Q: What is the target, and where does the binder sit?

A: It is a plasmid stabilization protein from Collinsella, possibly just one domain of it. The binder, a nanobody, covers parts of two helices, the loop between them and a nearby strand. All structures and outcomes here are predictions, with no measured affinities behind them.

Q: Here is the target sequence: MAYRVYFANSVLDFIDEHVTSERVFERIEAYRELLESYPYLGAAYDPEYAAAQPPIPCRRLPIPDTPFTMYYAVDDEAQAVNVFYLDFSAANPRYRFRYLD

And here is the starting nanobody: QVQLVESGGGLVQAGGSLRLSCAASGRHLFKYNIGWFRQAPGKERESVAAISSINGSTHYADSVKGRFTISRDNSKNTVYLQMNSLKPEDTAVYYCAAKFALKPRDSNEYDYWGQGTQVTVSS

The two are predicted to dock like this:
Amino acid sequence: MAYRVYFANSVLDFIDEHVTSERVFERIEAYRELLESYPYLGAAYDPEYAAAQPPIPCRRLPIPDTPFTMYYAVDDEAQAVNVFYLDFSAANPRYRFRYLD
Amino acid sequence: QVQLVESGGGLVQAGGSLRLSCAASGRHLFKYNIGWFRQAPGKERESVAAISSINGSTHYADSVKGRFTISRDNSKNTVYLQMNSLKPEDTAVYYCAAKFALKPRDSNEYDYWGQGTQVTVSS
């Protein structure tokens, strides 16, 4: 059973601004599509990680062969995945979750 | 944020060909789904052709299938509409429009529009 996976508007803006490689763009979409079937593909974000606490319980998915990591929440009742944050994987965790919808 | 400028319109005899260009600036077109639309005097604007960013799939209005071809050249940040076997009924202002490719598929609204280019097909 497939989940509906969508990007928050702030994530769409981030991709529009920072993704300049067609290959990377296609890779991001491929992983959005994978989450439709495998919403638990990413690892549970450690809620005890003091340097960067998310606004909601979420999962973390570094996108292979790109410099980016997805952060997303799964709603099993609605059968939906909200990719609410995307950032450079190497970014300083102190500033993680600094832009949100 | 993406700006679109159409070119290549003009006057052509029936049976002739034209190639329209939609040049983009401000953003890379590979992130956008692109559509060509047309509007004749006194008529509602109609979709003519579309090309999807992600998989490159194309769609055409029934009235232009087999005669028109949409294509994309990402190195030139440009989308083309090759129009062959033109008919007087193809006379219209042609517009290109763009929608960010990662928006939900059920969103049918294009966010960015060019100014249009006139195509006139004489008999």
């Amino acid at each position: 059973m497939a989940y509906r996976v969508y990007f928050a508007n702030s994530v769409l803006d981030f991709i529009d601004e920072h993704v300049t490689s067609e290959r990377v763009f296609e890779r991001i979409e491929a992983y959005r599509e994978l989450l439709e079937s495998y919403p638990y593909l990413g690892a549970a974000y450690d809620p005890e990680y003091a340097a960067a606490q998310p606004p909601i319980p979420c999962r973390r998915l570094p996108i292979p062969d790109t410099p980016f990591t997805m952060y997303y929440a799964v709603d099993d009742e609605a059968q939906a995945v909200n990719v609410f944050y995307l950032d450079f994987s190497a970014a300083n965790p102190r500033y993680r979750f600094r832009y949100l919808d | 944020q993406v700006q679109l400028v159409e070119s290549g319109g003009g006057l052509v005899q029936a049976g002739g060909s034209l190639r329209l260009s939609c040049a983009a600036s401000g953003r890379h077109l590979f992130k956008y789904n692109i559509g060509w639309f047309r509007q004749a005097p006194g008529k509602e604007r109609e979709s003519v052709a579309a090309i999807s960013s992600i998989n490159g799939s194309t769609h055409y209005a029934d009235s232009v299938k087999g005669r028109f071809t949409i294509s994309r050249d990402n190195s030139k940040n440009t989308v083309y509409l090759q129009m062959n076997s033109l008919k007087p009924e193809d006379t219209a202002v042609y517009y290109c429009a763009a929608k960010f490719a990662l928006k939900p598929r059920d969103s049918n609204e294009y966010d960015y529009w060019g100014q249009g280019t006139q195509v006139t097909v004489s008999s």

How do they meet?

A: Numbering runs sequentially along each chain, without an antibody scheme. The nanobody's CDR1 meets target D16 and the V19–S21 loop, CDR2 reaches target F25 and E29, and CDR3 lies over a hydrophobic patch of target F7, L12, I15 and F25. Mutations are always in the nanobody, and each variant is compared with the parent sequence, the best design so far.

Q: What happens with F30Y+F100M?

A: It ranks worse. In CDR1, Y30 adds hydrogen bonds to the backbone of target T20 and S21, but neither it nor binder H28 now rests against T20. In CDR3, M100 keeps target L12 and I15 while losing D16 and F25. Either mutation could be responsible.

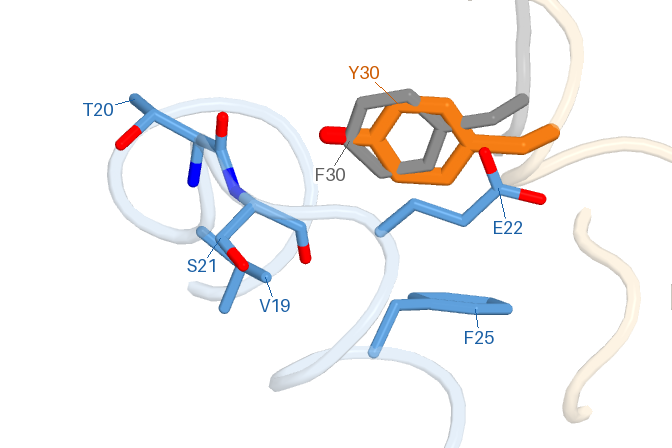
F30Y beside target T20, S21, E22 and F25, with the old side chain in gray, the new one in orange and target residues in blue. Each close-up shows one of several predicted models, with close polar atoms joined by dashes; the text follows the consensus of the predictions, so the two can differ.

Q: And F30Y alone?

A: It comes out far behind in the prediction, with no reliable placement of the nanobody. The original F30 nestles against target T20, S21, E22 and F25. An added hydroxyl may be awkward there, though that leaves unexplained why tyrosine fares less badly alongside M100.

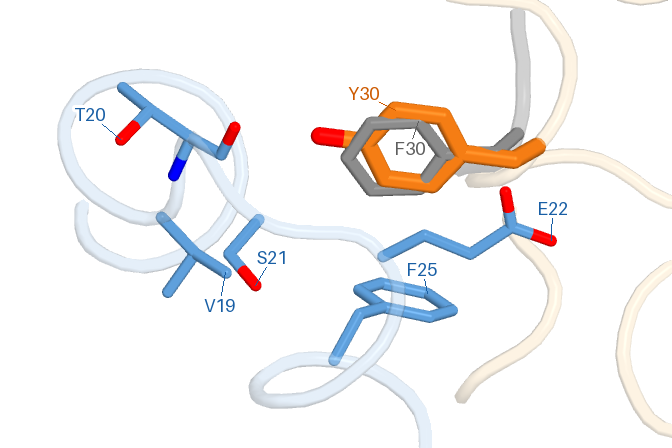
F30Y with target residues V19 to E22 and F25.

Q: What about F30N?

A: This is a much poorer predicted binder, again without a trustworthy pose. A small polar amide presumably cannot replace the broad nonpolar face that phenylalanine offers target F25 and the neighboring loop.

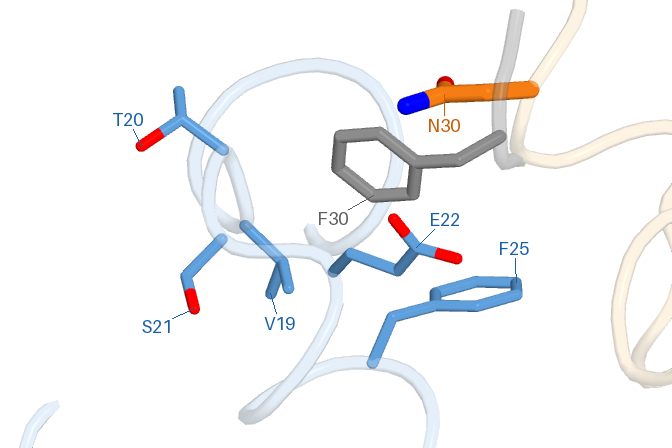
F30N near target T20, S21, E22 and F25.

Q: How does F100H fare?

A: It is computed to be favorable and becomes the parent sequence. F100 touches target L12, I15, D16 and F25. Histidine gives up I15 but keeps L12 and F25 and hydrogen bonds to D16, so a polar ring seems to suit this border between hydrophobic and acidic surface. Binder L102 also gains target L12 and I28. The gain comes despite some losses, including binder K31's salt bridge with target D16.

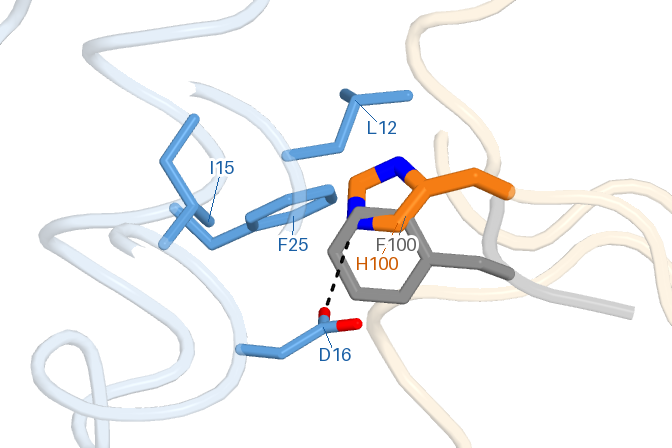
F100H among target L12, I15, D16 and F25.

Q: What does H28L+N55K do?

A: The pair ranks better, and both mutations are carried forward. In CDR1, H28 only grazes target T20 in the parent sequence, whereas leucine settles against it, perhaps favoring threonine's methyl group. Position 55 in CDR2 makes no lasting target contact before or after. The contacts point toward L28, but neither mutation is tested alone.

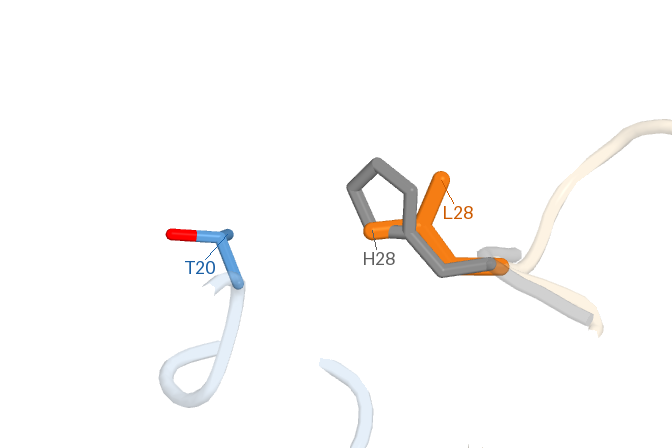
H28L next to target T20.

Q: And S53V, in CDR2?

A: It is predicted to destabilize the complex. Serine and valine both just brush target F25, so the direct contact explains little. Elsewhere, binder I54 loses target F25, binder K31 stops leaning on target D16, and binder L102 loses target I28. The branched side chain may nudge the loops out of position.

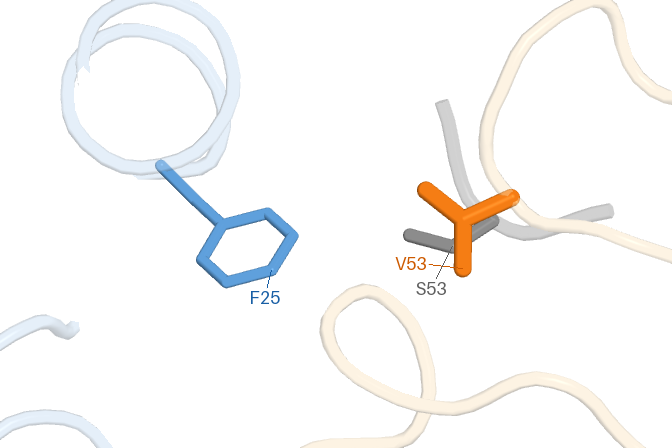
S53V beside target F25.

Q: What about its neighbor, with I54V?

A: It ranks about the same, so I54 stays. The shorter valine keeps target F25 and E26 but no longer reaches E29. New hydrogen bonds may compensate: binder S53 to target E29, and the backbone of binder A101 and K103 to target R32.

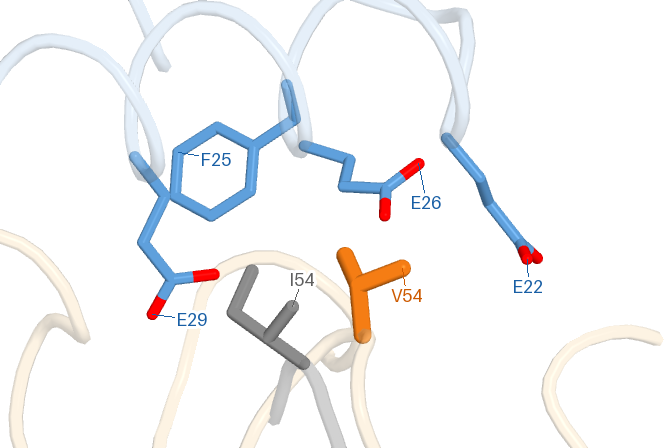
I54V with target E22, F25, E26 and E29.

Q: How does F30M+K31Y turn out?

A: It is computed to be strongly unfavorable. M30 retains target E22 and F25 but lets go of T20 and S21. K31 in CDR1 hydrogen bonds to the backbone of target I15, D16 and V19, where a helix ends and exposed carbonyls can welcome lysine's positive tip. Y31 touches target I15, D16 and F25, but loses the I15 hydrogen bond and the charge. Both changes could contribute.

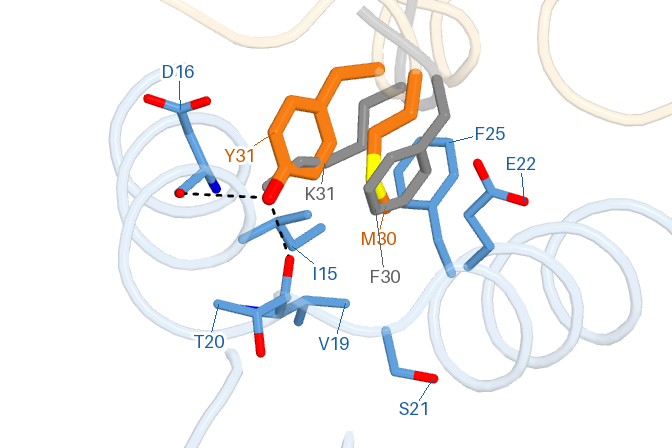
F30M and K31Y with target I15, D16, V19 to E22 and F25.

Q: What about I34V+P104I?

A: The prediction is roughly level, and neither is kept. Binder position 34 has no regular contact with the target either way. In CDR3, isoleucine lies against target R4 and Y6 just as proline does, suggesting that this strand accepts another nonpolar shape. Binder K31 and L102 lose a little packing, with no clear net effect.

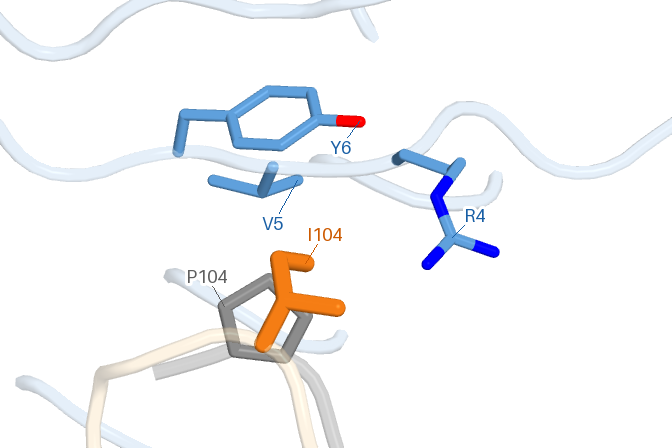
P104I alongside target R4, V5 and Y6.

Q: And K31Q+L102I?

A: That variant ranks far worse, and its pose is too uncertain to interpret. Glutamine removes the charge that binder K31 brings to the target's helix end. L102 in CDR3 normally fits among target F7, L12, F25, I28, E29 and R32, and isoleucine branches closer to the backbone, which might spoil that fit. The two effects cannot be separated.

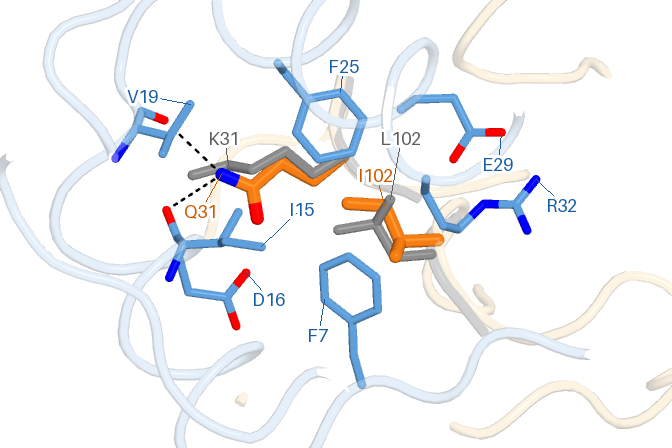
K31Q and L102I with target F7, I15, D16, V19, F25, E29 and R32.

Q: What is the result of Y32A?

A: It comes out behind in the prediction. Alanine cannot make the hydrogen bond from this CDR1 tyrosine to target D16. Binder F30 and K31 also lose packing against target T20 and D16, respectively, so the tyrosine may help hold the loop in place. A new salt bridge between binder K55 and target E33 does not make up the difference.

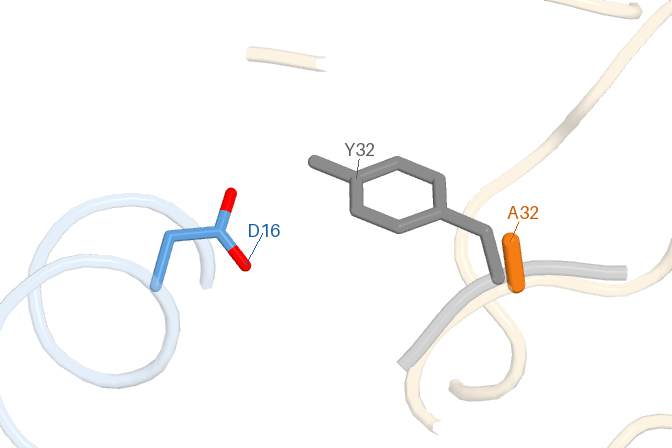
Y32A near target D16.

Q: And D106E, in CDR3?

A: It is computed to be about neutral, so D106 remains. Both acids form a salt bridge with target R4. The longer glutamate also lies against that arginine, and binder Y32 gains packing with target D16, but neither brings a clear benefit. Either length appears to serve.

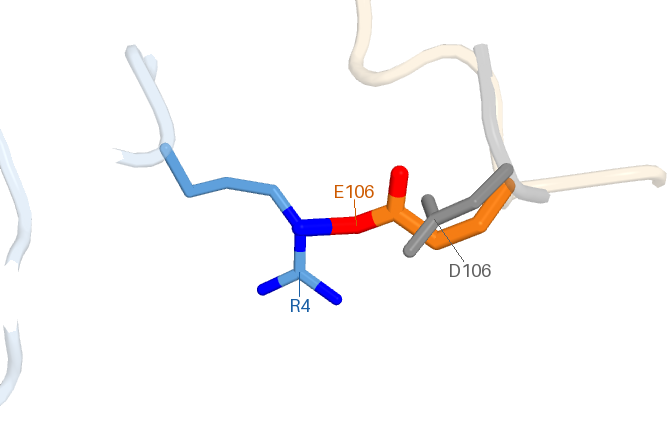
D106E beside target R4.

Q: What happens with L102V?

A: It is a poorer predicted binder. Valine still meets target F7, F25 and R32 but loses L12, I28 and E29, while binder K31 gains a contact with target I15. Hydrophobicity alone seems insufficient here: leucine's reach and shape probably let it fill the space between the target's helices.

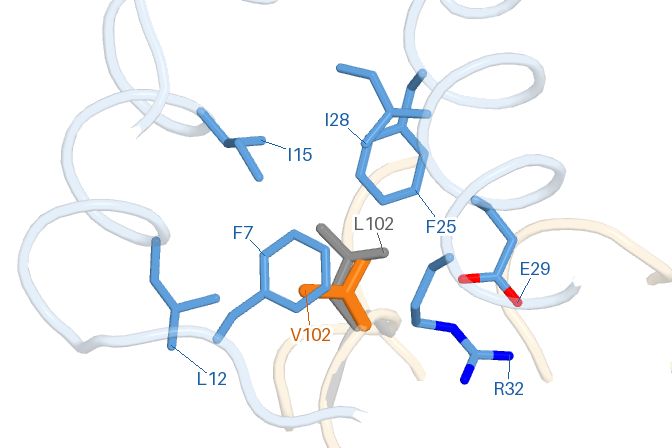
L102V among target F7, L12, I15, F25, I28, E29 and R32.

Q: How about I54H+H100I?

A: Together they are predicted to destabilize the complex greatly. H54 keeps only target E29, losing F25 and E26. I100 keeps only target L12, losing F25 and the hydrogen bond to D16. Target F25 is thus uncovered from two sides, a plausible cost even though binder K31 regains its salt bridge with target D16.

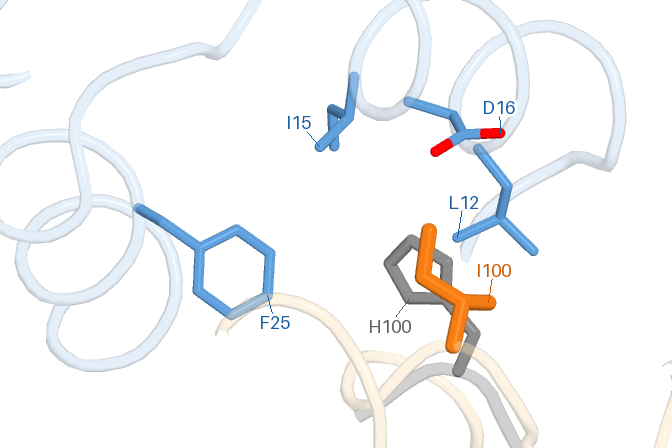
H100I with target L12, I15, D16 and F25.

Q: And R27N+H100I?

A: This ranks far worse as well. In CDR1, R27 lies along target D16 and forms a salt bridge with it, while asparagine offers only an uncharged hydrogen bond. I100 again touches just target L12, and binder K31 loses its packing against target D16. H100I is common to both pairs, which makes it a suspect, but it never appears alone.

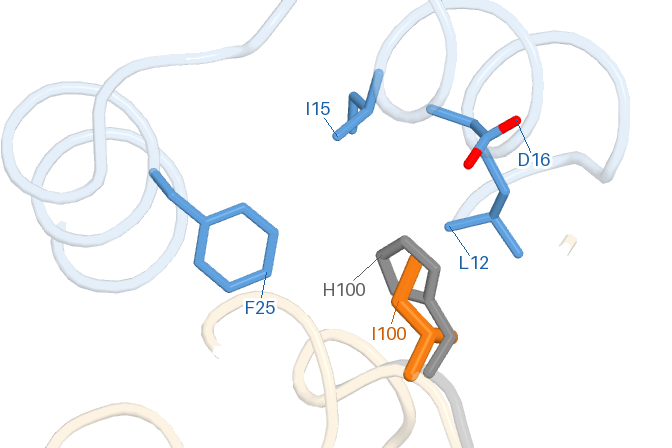
H100I near target L12, I15, D16 and F25.

Q: What does H100D+P104E give?

A: It comes out far behind in the prediction. D100 has only a glancing contact with target L12 and brings negative charge near the hydrophobic patch and acidic target D16, probably a poor match for both. E104 gains a salt bridge with target R4 but loses Y6. Binder L102 also loses target L12, I28 and R32, suggesting a wider disturbance of CDR3 by one or both mutations.

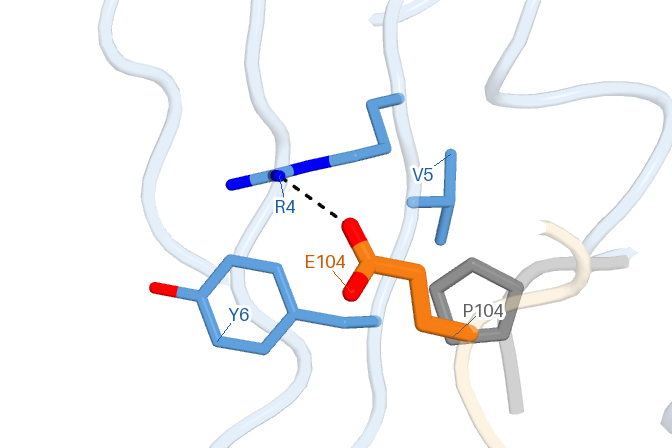
P104E alongside target R4, V5 and Y6.

Q: What about Y32F+L102T?

A: This is a far poorer predicted binder, with no dependable pose to inspect. F32 lacks the hydroxyl that bonds to target D16, and T102 puts a short polar side chain where leucine meets target F7, L12 and F25. Both ideas fit the single mutations at these positions, but the share of each is unknown.

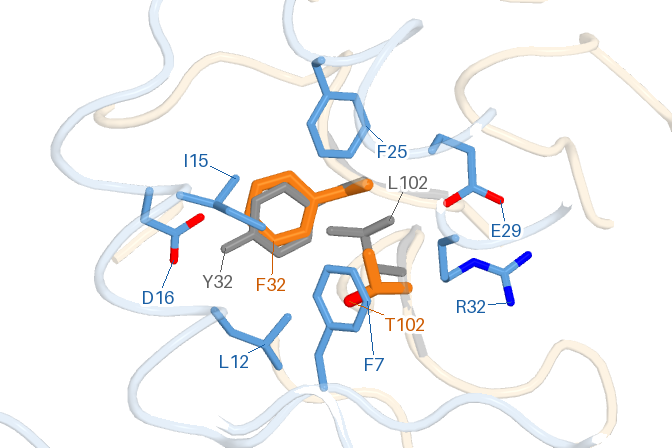
Y32F and L102T with target F7, L12, I15, D16, F25, E29 and R32.

Q: And A101H+R105K, both in CDR3?

A: The pair is predicted to stabilize the complex, and both are kept. A101 touches only target F25, while histidine also reaches E29. Binder R105 sits close to the like-charged target R32; lysine is still positive but makes no persistent target contact, which may ease repulsion. Binder Y32 gains packing with target D16, although binder L102 loses target I28 and R32. Neither mutation can be credited separately.

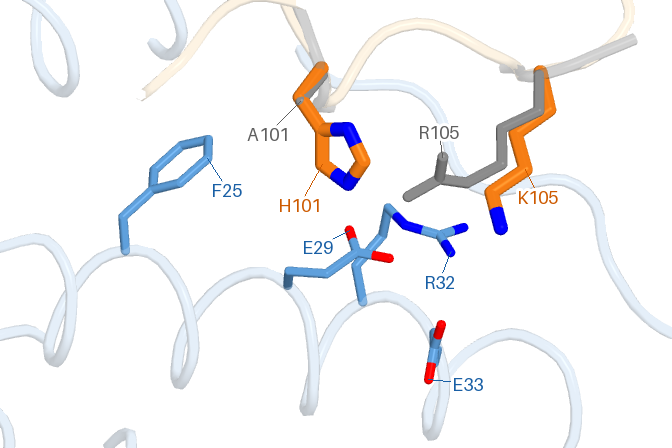
A101H and R105K with target F25, E29, R32 and E33.

Q: Which design is best overall?

A: The one carrying H28L+N55K+F100H+A101H+R105K. It ranks far better than the start, and its interface is predicted with confidence.

Its sequence is: QVQLVESGGGLVQAGGSLRLSCAASGRLLFKYNIGWFRQAPGKERESVAAISSIKGSTHYADSVKGRFTISRDNSKNTVYLQMNSLKPEDTAVYYCAAKHHLKPKDSNEYDYWGQGTQVTVSS

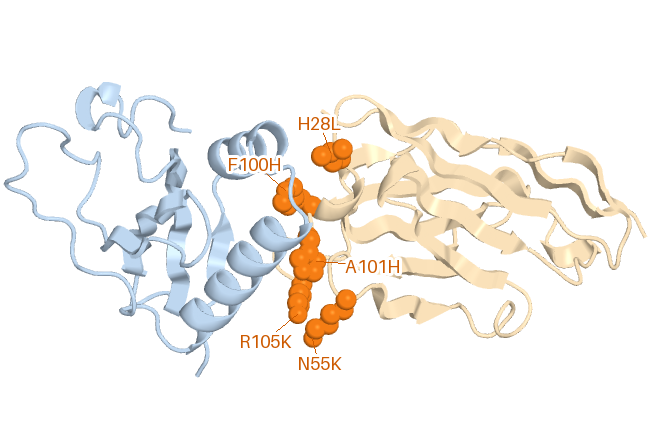
The whole final complex, with the target in pale blue, the binder in pale orange and side chains that differ from the start as orange spheres.

Q: So what does this target want from a binder?

A: The predictions favor nonpolar cover around target F25 and polar partners around target D16. On the binder, that means phenylalanine at 30 against the target's loop, leucine at 102 in the hydrophobic patch, and isoleucine or valine at 54. Binder R27, K31 and Y32 supply positive charge and hydrogen bonds around target D16, with the clearest individual evidence for Y32. Histidine at binder position 100 serves both regions.

At the edges, either acid at binder position 106 pairs with target R4, and proline or isoleucine at 104 lies against target Y6. Binder L28, K55, H101 and K105 are favored, though only as members of pairs.

The predictions argue against tyrosine or asparagine at binder position 30, valine at 53, alanine at 32 and a shorter side chain at 102. Less directly, they discourage removing the positive charges at 27 and 31 or putting isoleucine or aspartate at 100. An extra hydrogen bond or salt bridge is not expected to pay off if it costs those central contacts.